# A helical minibinder against a DUF3291 domain-containing protein

The starting design was a 69-residue minibinder that laid its second and third helices against a DUF3291 domain-containing protein from Bacteroidota.

Target sequence: MEYHLAQANIALFKAPLTDPVMKEFVDFLEPVNRFAEESKGFIWRLKDEQGRSASYIESPFKDDMMAVNISVREDLPSFKDFVYGSVHSYFLRNKKKWFDLKGTSLFVLWWLPKGELPTLEMAKEKLDALEANGASPSAFTLREFFDPTGKKIDV

Starting binder sequence: MLTEEEKKVISLLNELLEEFKEYIESPDKSEETYLELMRKALYLAKEYPGKRFIKYFHVFLKKVNELQQ

Predicted starting complex, target first:
Amino acid sequence: MEYHLAQANIALFKAPLTDPVMKEFVDFLEPVNRFAEESKGFIWRLKDEQGRSASYIESPFKDDMMAVNISVREDLPSFKDFVYGSVHSYFLRNKKKWFDLKGTSLFVLWWLPKGELPTLEMAKEKLDALEANGASPSAFTLREFFDPTGKKIDV
Amino acid sequence: MLTEEEKKVISLLNELLEEFKEYIESPDKSEETYLELMRKALYLAKEYPGKRFIKYFHVFLKKVNELQQ
Repeated sequence: MEYHLAQANIALFKAPLTDPVMKEFVDFLEPVNRFAEESKGFIWRLKDEQGRSASYIESPFKDDMMAVNISVREDLPSFKDFVYGSVHSYFLRNKKKWFDLKGTSLFVLWWLPKGELPTLEMAKEKLDALEANGASPSAFTLREFFDPTGKKIDV
Repeated sequence: MLTEEEKKVISLLNELLEEFKEYIESPDKSEETYLELMRKALYLAKEYPGKRFIKYFHVFLKKVNELQQ
């Protein structure tokens, strides 16, 4: 069985996306998503029609101020290349500008069978499992990483 | 054959890449300077969103990532 690496994260916005303080973040959404889609090993990402994806599938993240990101990449090296790349680093270094640093910020990885796509419900289940039980073969992090066979490995 | 828009994008990206190289070689590597250079790159990408420009931004970002290794 071949697997791809799925990722989800949530973070609390500092202000509504319509607030002037968020203008730069909103301006960069299109180019950043384009760069993510062009990165090596990219397979899929949740496409947000101005936040409406949550309302269409009864989003488990019922908070207008919650940024939700879900993506799928071929493997760990592809994910690491993206997350440590200059574009993603720009947002990490600027996170206090756009995100509430004292609010909830959660991140989870899991192996997804090739050909499958994640859902908002699946992402919430993974985040909930990680929070309740810590990292496991079914839901994990870069700090505590598991391969597709369920073996914990150093990454 | 490159269009005039493609030539302009390539020229602007090369100029910005030289600014990144100067930053990396600078004894004064402030985080603020890095963030401003990346901000310029992102606004340039916003200005040239067409699919025909994608490959030039990809090459640029690969080079920037390599400079920071």

Nothing was measured in a laboratory; every structure and outcome here was computed.

At the center of the interface, binder residues M38, L42, F57 and L61 covered a hydrophobic patch formed by target F28, F35, V87 and Y90. Polar contacts lined the rim. Binder R39 formed a salt bridge with target E24, the backbone of binder A45 hydrogen-bonded to target R34, and binder Y34 and N65 hydrogen-bonded to target S86. All mutations below were made in the binder, each trial building on the best design so far, the current lead.

## Trial 1: Y48F

With Y48F in place, the binder was predicted to underperform the starting design. This loop residue only grazed target R34, with or without its hydroxyl. Binder L61 lost contact with target F35, but the local contacts did not explain why.

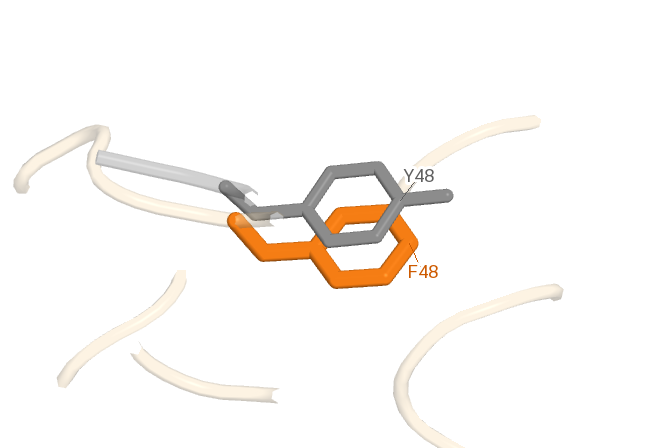
Y48F, with the old side chain gray and the new one orange; target residues, blue in other close-ups, are too distant to appear. Dashes in these pictures mark polar contacts in a single prediction; some don't hold up in repeat predictions, and the text doesn't count them.

## Trial 2: L42Y

L42Y amounted to a severe downgrade in predicted binding. The leucine on helix 2 had nestled among target F28, F35 and Y90, and the mutant could not be placed reliably. That aromatic pocket probably had little tolerance for a rigid, larger ring with a polar tip.

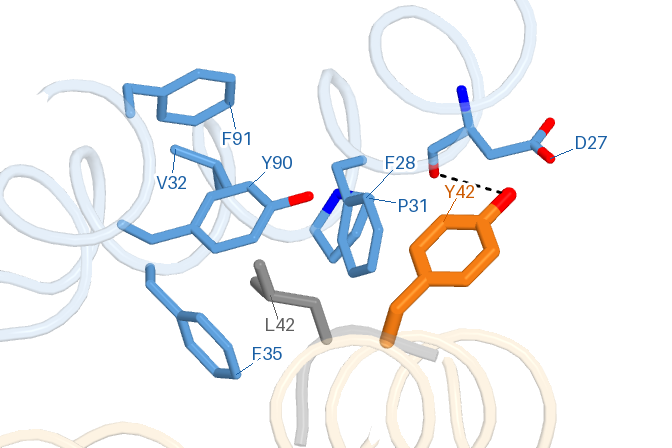
L42Y amid target D27, F28, P31, V32, F35, Y90 and F91.

## Trial 3: H58L

When H58L was introduced, the computed verdict was improved binding. The histidine on helix 3 had scarcely reached target E38, whereas leucine rested against it, plausibly using the nonpolar stretch of the glutamate side chain. This design became the current lead.

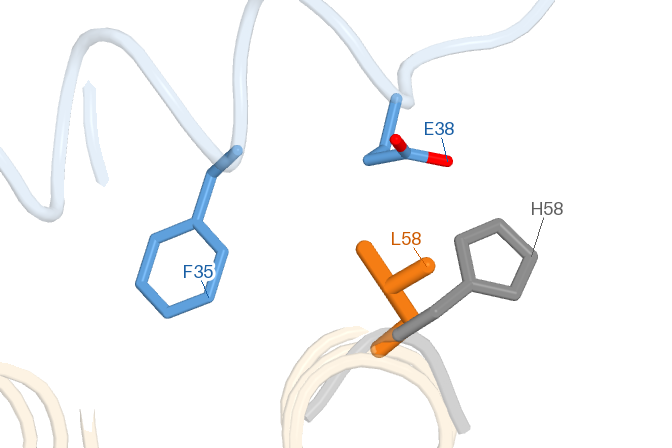
H58L beside target F35 and E38.

## Trial 4: Y43G, F57V, V64H and Q68H

Evaluated together, Y43G, F57V, V64H and Q68H gave far weaker predicted binding than the current lead. Binder Y43 had covered target E24, D27 and F28, and binder F57 had met target F35, while the other two positions were peripheral. No dependable complex emerged. Removing two aromatic rings was a likely cause, though neither change was tested alone.

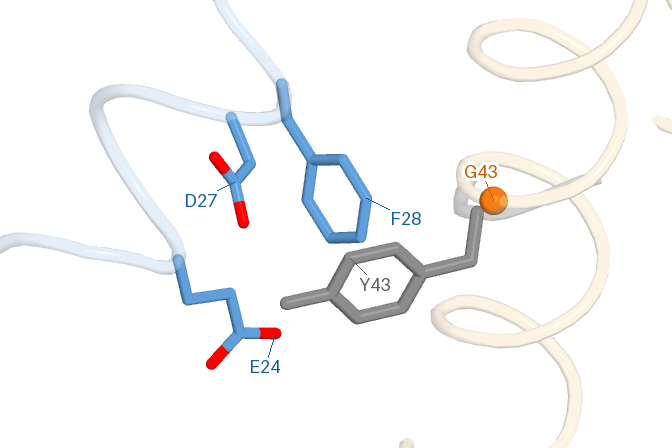
Y43G with target E24, D27 and F28.

## Trial 5: L35K, Y43W, I54L and F57L

The predicted outcome of L35K, Y43W, I54L and F57L was a large loss of binding. Lysine put a positive charge where leucine had touched target Y90, R93 and N94, possibly repelling the arginine. The other mutations reshaped side chains facing target F28 and F35. The mutant's placement was uncertain, and no single cause could be assigned.

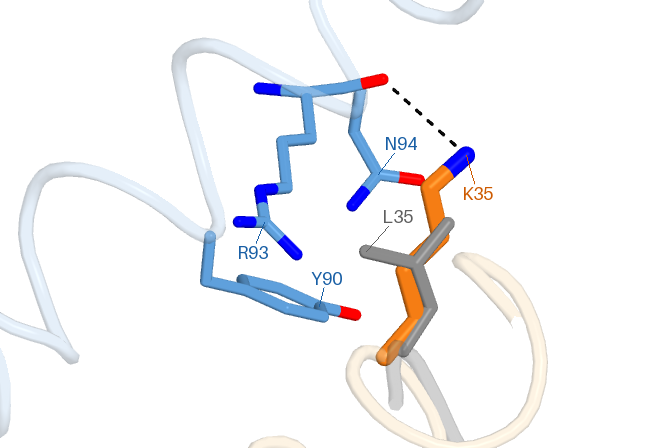
L35K near target Y90, R93 and N94.

## Trial 6: M38F

The binder carrying M38F fell short of the current lead in modelled binding. Phenylalanine kept the methionine's contacts with target S86, V87 and Y90, but its neighbors suffered. Binder Y34 lost its hydrogen bond to target S86, and binder R39 and Y43 parted from target Y90 and E24, respectively. Flexible methionine may have let helix 2 settle more closely.

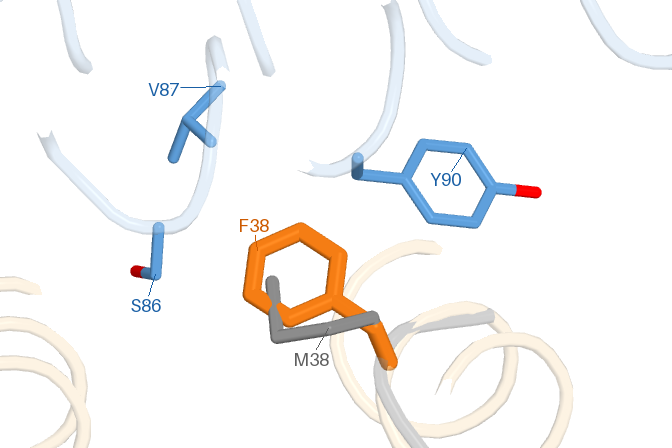
M38F against target S86, V87 and Y90.

## Trial 7: E31D

With E31D in place, the binder was predicted to roughly match the current lead. Glutamate had leaned on target R93, and the shorter aspartate formed a salt bridge with it. Binder Y23 and Y34 also gained contacts nearby, while binder Y43 lost target D27. These changes brought no clear net benefit, and the mutation was set aside.

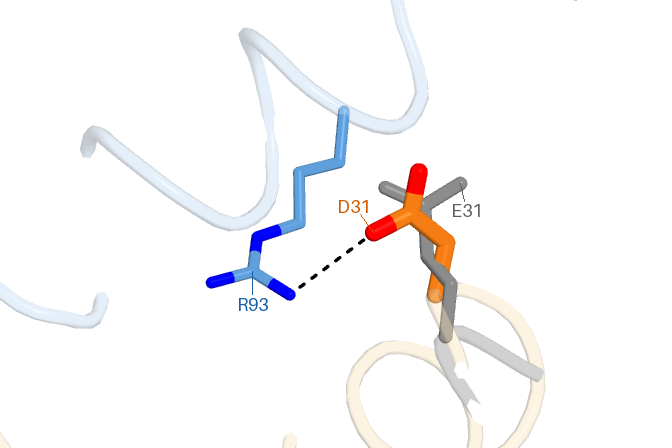
E31D next to target R93.

## Trial 8: N65D

N65D was best regarded as neutral for predicted binding and was not kept. Near the end of helix 3, aspartate reproduced the asparagine's hydrogen bonds to the backbone and side chain of target S86. Hydrogen bonding seemed to matter more here than charge.

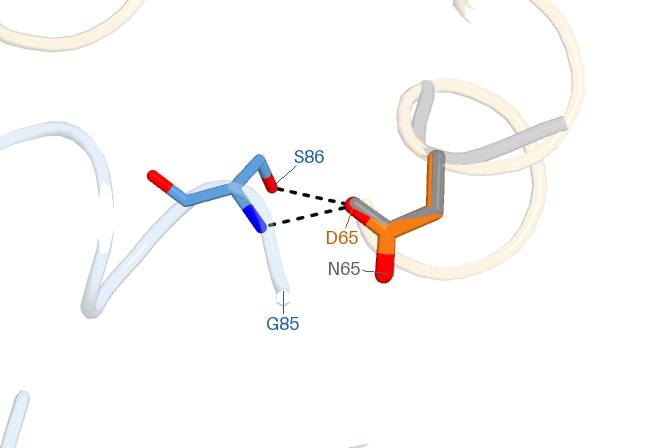
N65D with target G85 and S86.

## Trial 9: A45Y

When A45Y was introduced, the computed verdict was impaired binding. Alanine had sat against target F35, its backbone bonded to target R34. Tyrosine reached target P31 and hydrogen-bonded to target E30, but the backbone bond disappeared and binder Y43 lost target E24 and D27. The added bulk probably displaced this end of helix 2.

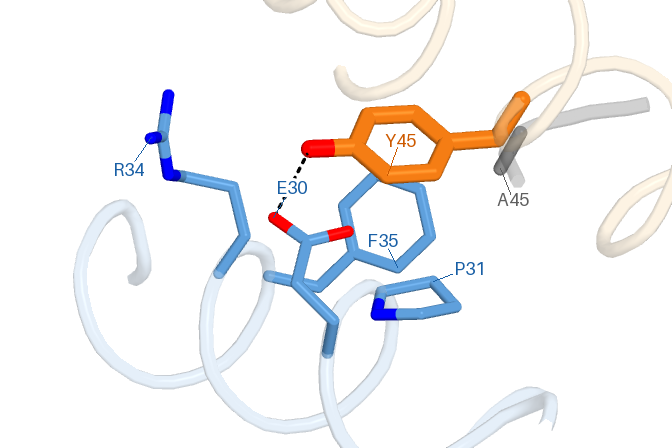
A45Y among target E30, P31, R34 and F35.

## Trial 10: A45K

On evaluation, the A45K binder was expected to bind far more weakly than the current lead. Lysine touched target P31 and F35 and, like tyrosine, gave up the backbone bond to target R34. Both results suggested a site suited to a small residue, and positive charge near that arginine may have added to the cost.

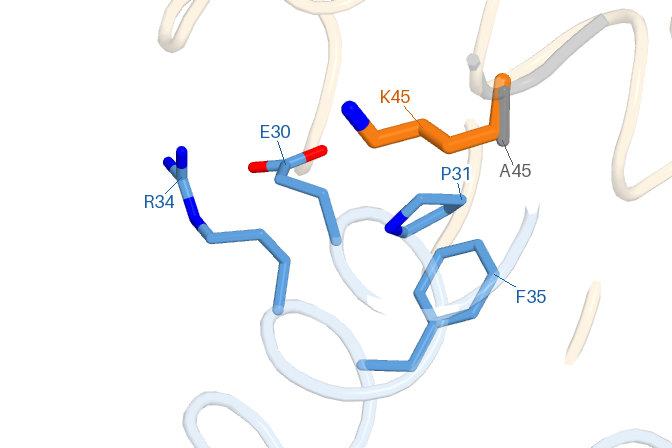
A45K among target E30, P31, R34 and F35.

## Trial 11: K46F

The outcome of K46F was a steep loss of predicted binding. Lysine had lain against target D27. Phenylalanine kept that contact and added target P31, but binder Y43 withdrew from target E24 and D27. This acidic edge may have preferred a positive, flexible neighbor, although no salt bridge to the lysine had been modelled.

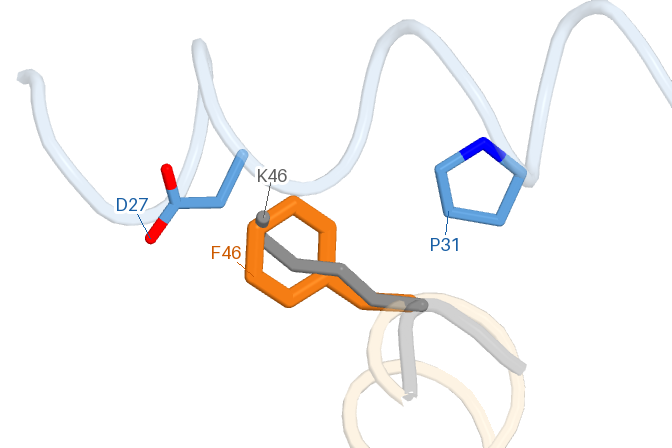
K46F beside target D27 and P31.

## Trial 12: E5K

The binder carrying E5K about equalled the current lead in predicted binding. Neither side chain made a lasting contact with the target from this site on helix 1, which probably explained the tolerance of a charge reversal. The mutation was not retained.

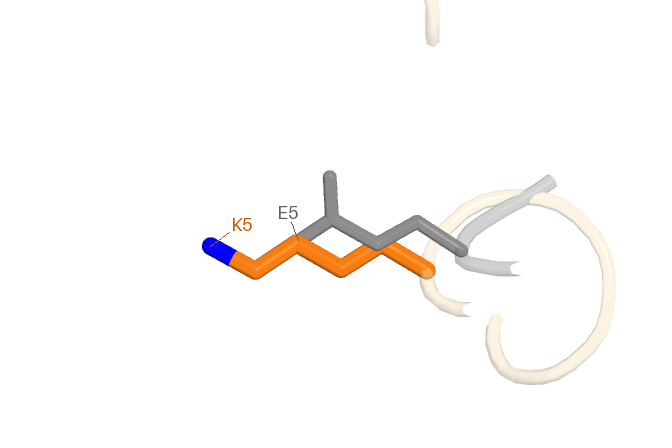
E5K, with no target residue near enough to draw.

## Trial 13: Y34N, L42M, Y43W and V64Y

With Y34N, L42M, Y43W and V64Y in place, predicted binding fell far below that of the current lead. Methionine spread across target F28, P31, V32, F35 and V87, and the new tyrosine reached target S86. However, asparagine lacked the old hydrogen bond to that serine, and tryptophan missed target E24. Wider central contact apparently could not offset the other changes.

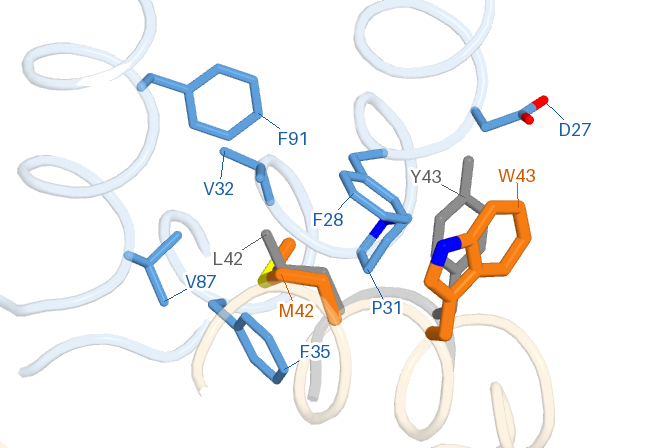
L42M and Y43W with target residues including D27, F28, P31, F35 and V87.

## Trial 14: Y34Q

Y34Q counted as a neutral mutation for predicted binding and was not adopted. Tyrosine had bonded to the backbone of target S86 and rested on target R93, whereas glutamine hydrogen-bonded to the arginine. One polar contact may have substituted for another, so the serine bond seemed dispensable.

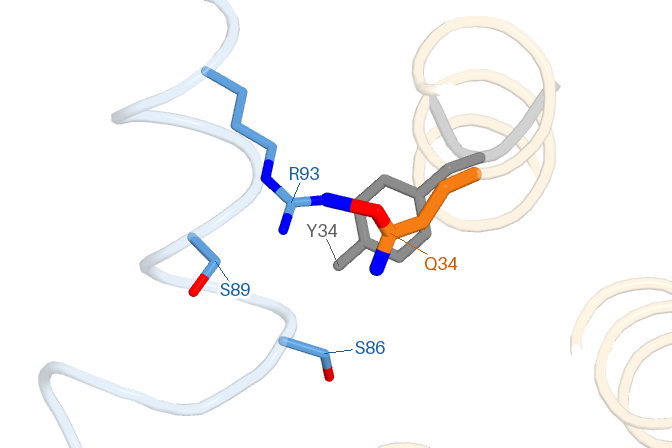
Y34Q near target S86, S89 and R93.

## Trial 15: Y34F, L35G, M38H and K46M

When Y34F, L35G, M38H and K46M were introduced, the computed verdict was weaker binding. Phenylalanine lay on target Y90 and R93, and the new methionine on target D27, F28 and P31. Histidine gained hydrogen bonds to target S86 but left target V87, while glycine surrendered nearly all the leucine's contacts. Poorer hydrophobic cover or a less stable helix could have been responsible.

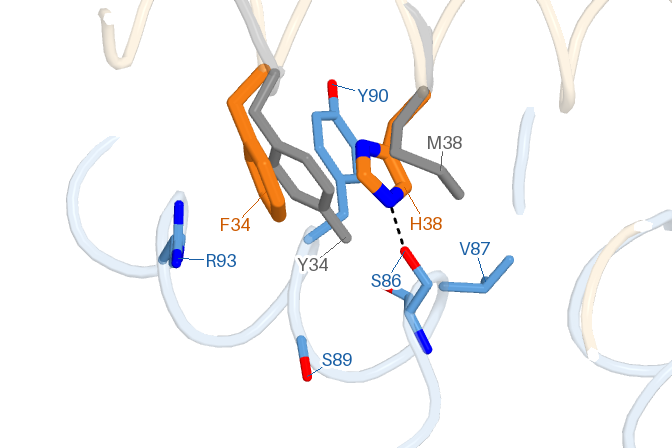
M38H and Y34F with target S86, V87, S89, Y90 and R93.

## Trial 16: L35I, Y48M, I54Y and L61Y

Evaluated as a set, L35I, Y48M, I54Y and L61Y gave much weaker predicted binding than the current lead. Binder I35 preserved the leucine's contacts, M48 made no steady contact, and Y61 still met target F35 and V87. Binder Y54 retained only target R34, and binder A45 and F57 lost target F35. Two added tyrosines on helix 3 may have disturbed the fit around that ring.

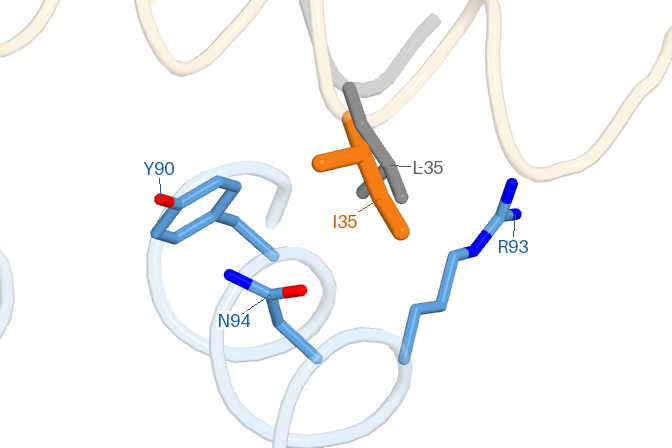
L35I against target Y90, R93 and N94.

## Trial 17: S30P, E31D, Y34W and I54T

The outcome of S30P, E31D, Y34W and I54T was a gain in predicted binding, and all four passed into the current lead. Tryptophan exchanged the tyrosine's hydrogen bond for broad contact with target S86, S89, Y90 and R93, while aspartate formed a salt bridge with that arginine. Threonine hydrogen-bonded to target R34 and still touched target F35 and E38, and binder K51 gained a salt bridge to that glutamate. The loop proline made no steady contact.

E31D alone had been neutral, so the gain presumably required one or more of its companions, whose contributions could not be separated.

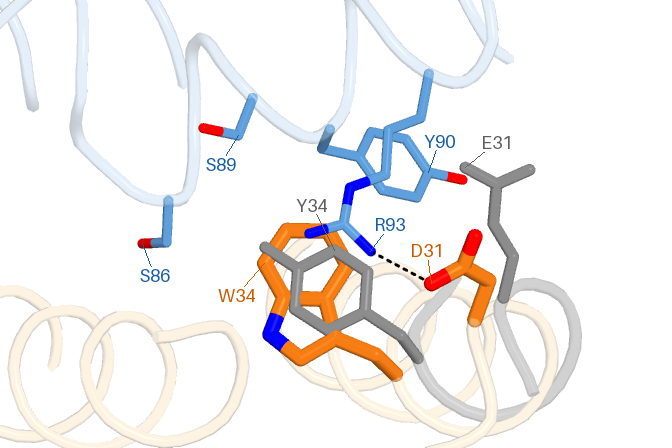
Y34W and E31D with target S86, S89, Y90 and R93.

## Trial 18: Y43T

The binder carrying Y43T trailed the current lead in modelled binding. Tyrosine had spanned target E24, D27 and F28 and hydrogen-bonded to the aspartate. Threonine merely brushed target F28, apparently too short to put its own hydroxyl to use.

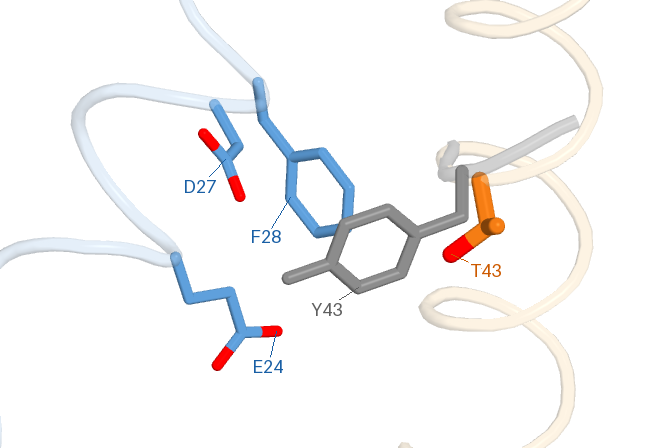
Y43T near target E24, D27 and F28.

## Trial 19: D31E, W34Y, T54I and L61F

With D31E, W34Y, T54I and L61F in place, the binder was predicted to underperform the current lead. Three of these restored starting residues. The salt bridges to target R93 and E38 vanished, along with the tryptophan's broad coverage and the threonine's hydrogen bond. Binder F61 still met target F35 and V87 but lacked the leucine's backbone bond to target S86, so the reversions could not take all the blame with certainty.

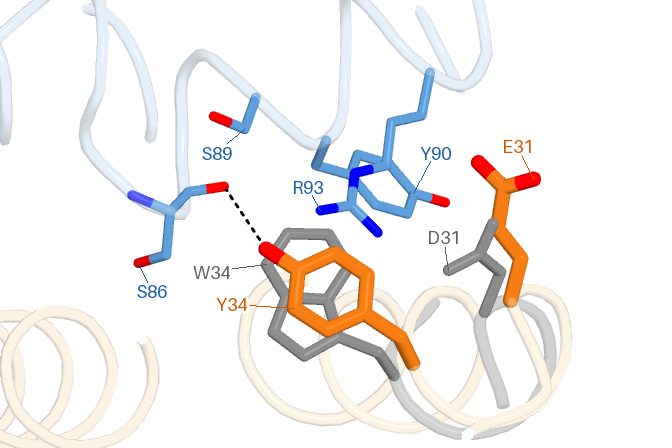
W34Y and D31E with target S86, S89, Y90 and R93.

## The resulting design

The best design overall came from trial 17 and carried S30P, E31D, Y34W, I54T and H58L. Its predicted binding was far better than the starting design's, and its interface was modelled with confidence.

Final binder sequence: MLTEEEKKVISLLNELLEEFKEYIESPDKPDETWLELMRKALYLAKEYPGKRFTKYFLVFLKKVNELQQ

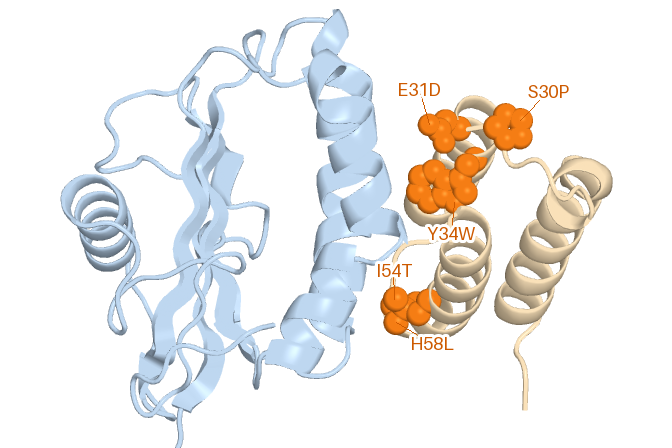
The whole final complex, with the target pale blue, the binder pale orange and side chains that differ from the start as orange spheres.

## What this target wants from a binder

The predictions favored a hydrophobic center, with binder L35, M38, L42, F57 and L61 covering target F28, F35, V87 and Y90. Leucine at binder position 58, the only mutation to help by itself, extended that surface toward target E38.

Around the center, they favored a small residue at binder position 45, and binder Y43 and K46 along the acidic edge at target D27. The best combination also placed binder W34 and D31 against target R93 and binder T54 against target R34, with binder R39 and K51 pairing with target E24 and E38. Either asparagine or aspartate served at binder position 65, opposite target S86.

The predictions argued against aromatic replacements at binder positions 38, 42 and 46, long side chains at 45, shortening Y43 and removing the hydroxyl of Y48. Added bulk often made new contacts while costing those of its neighbors, so the fit of the whole helix appeared to matter more than the reach of any one side chain.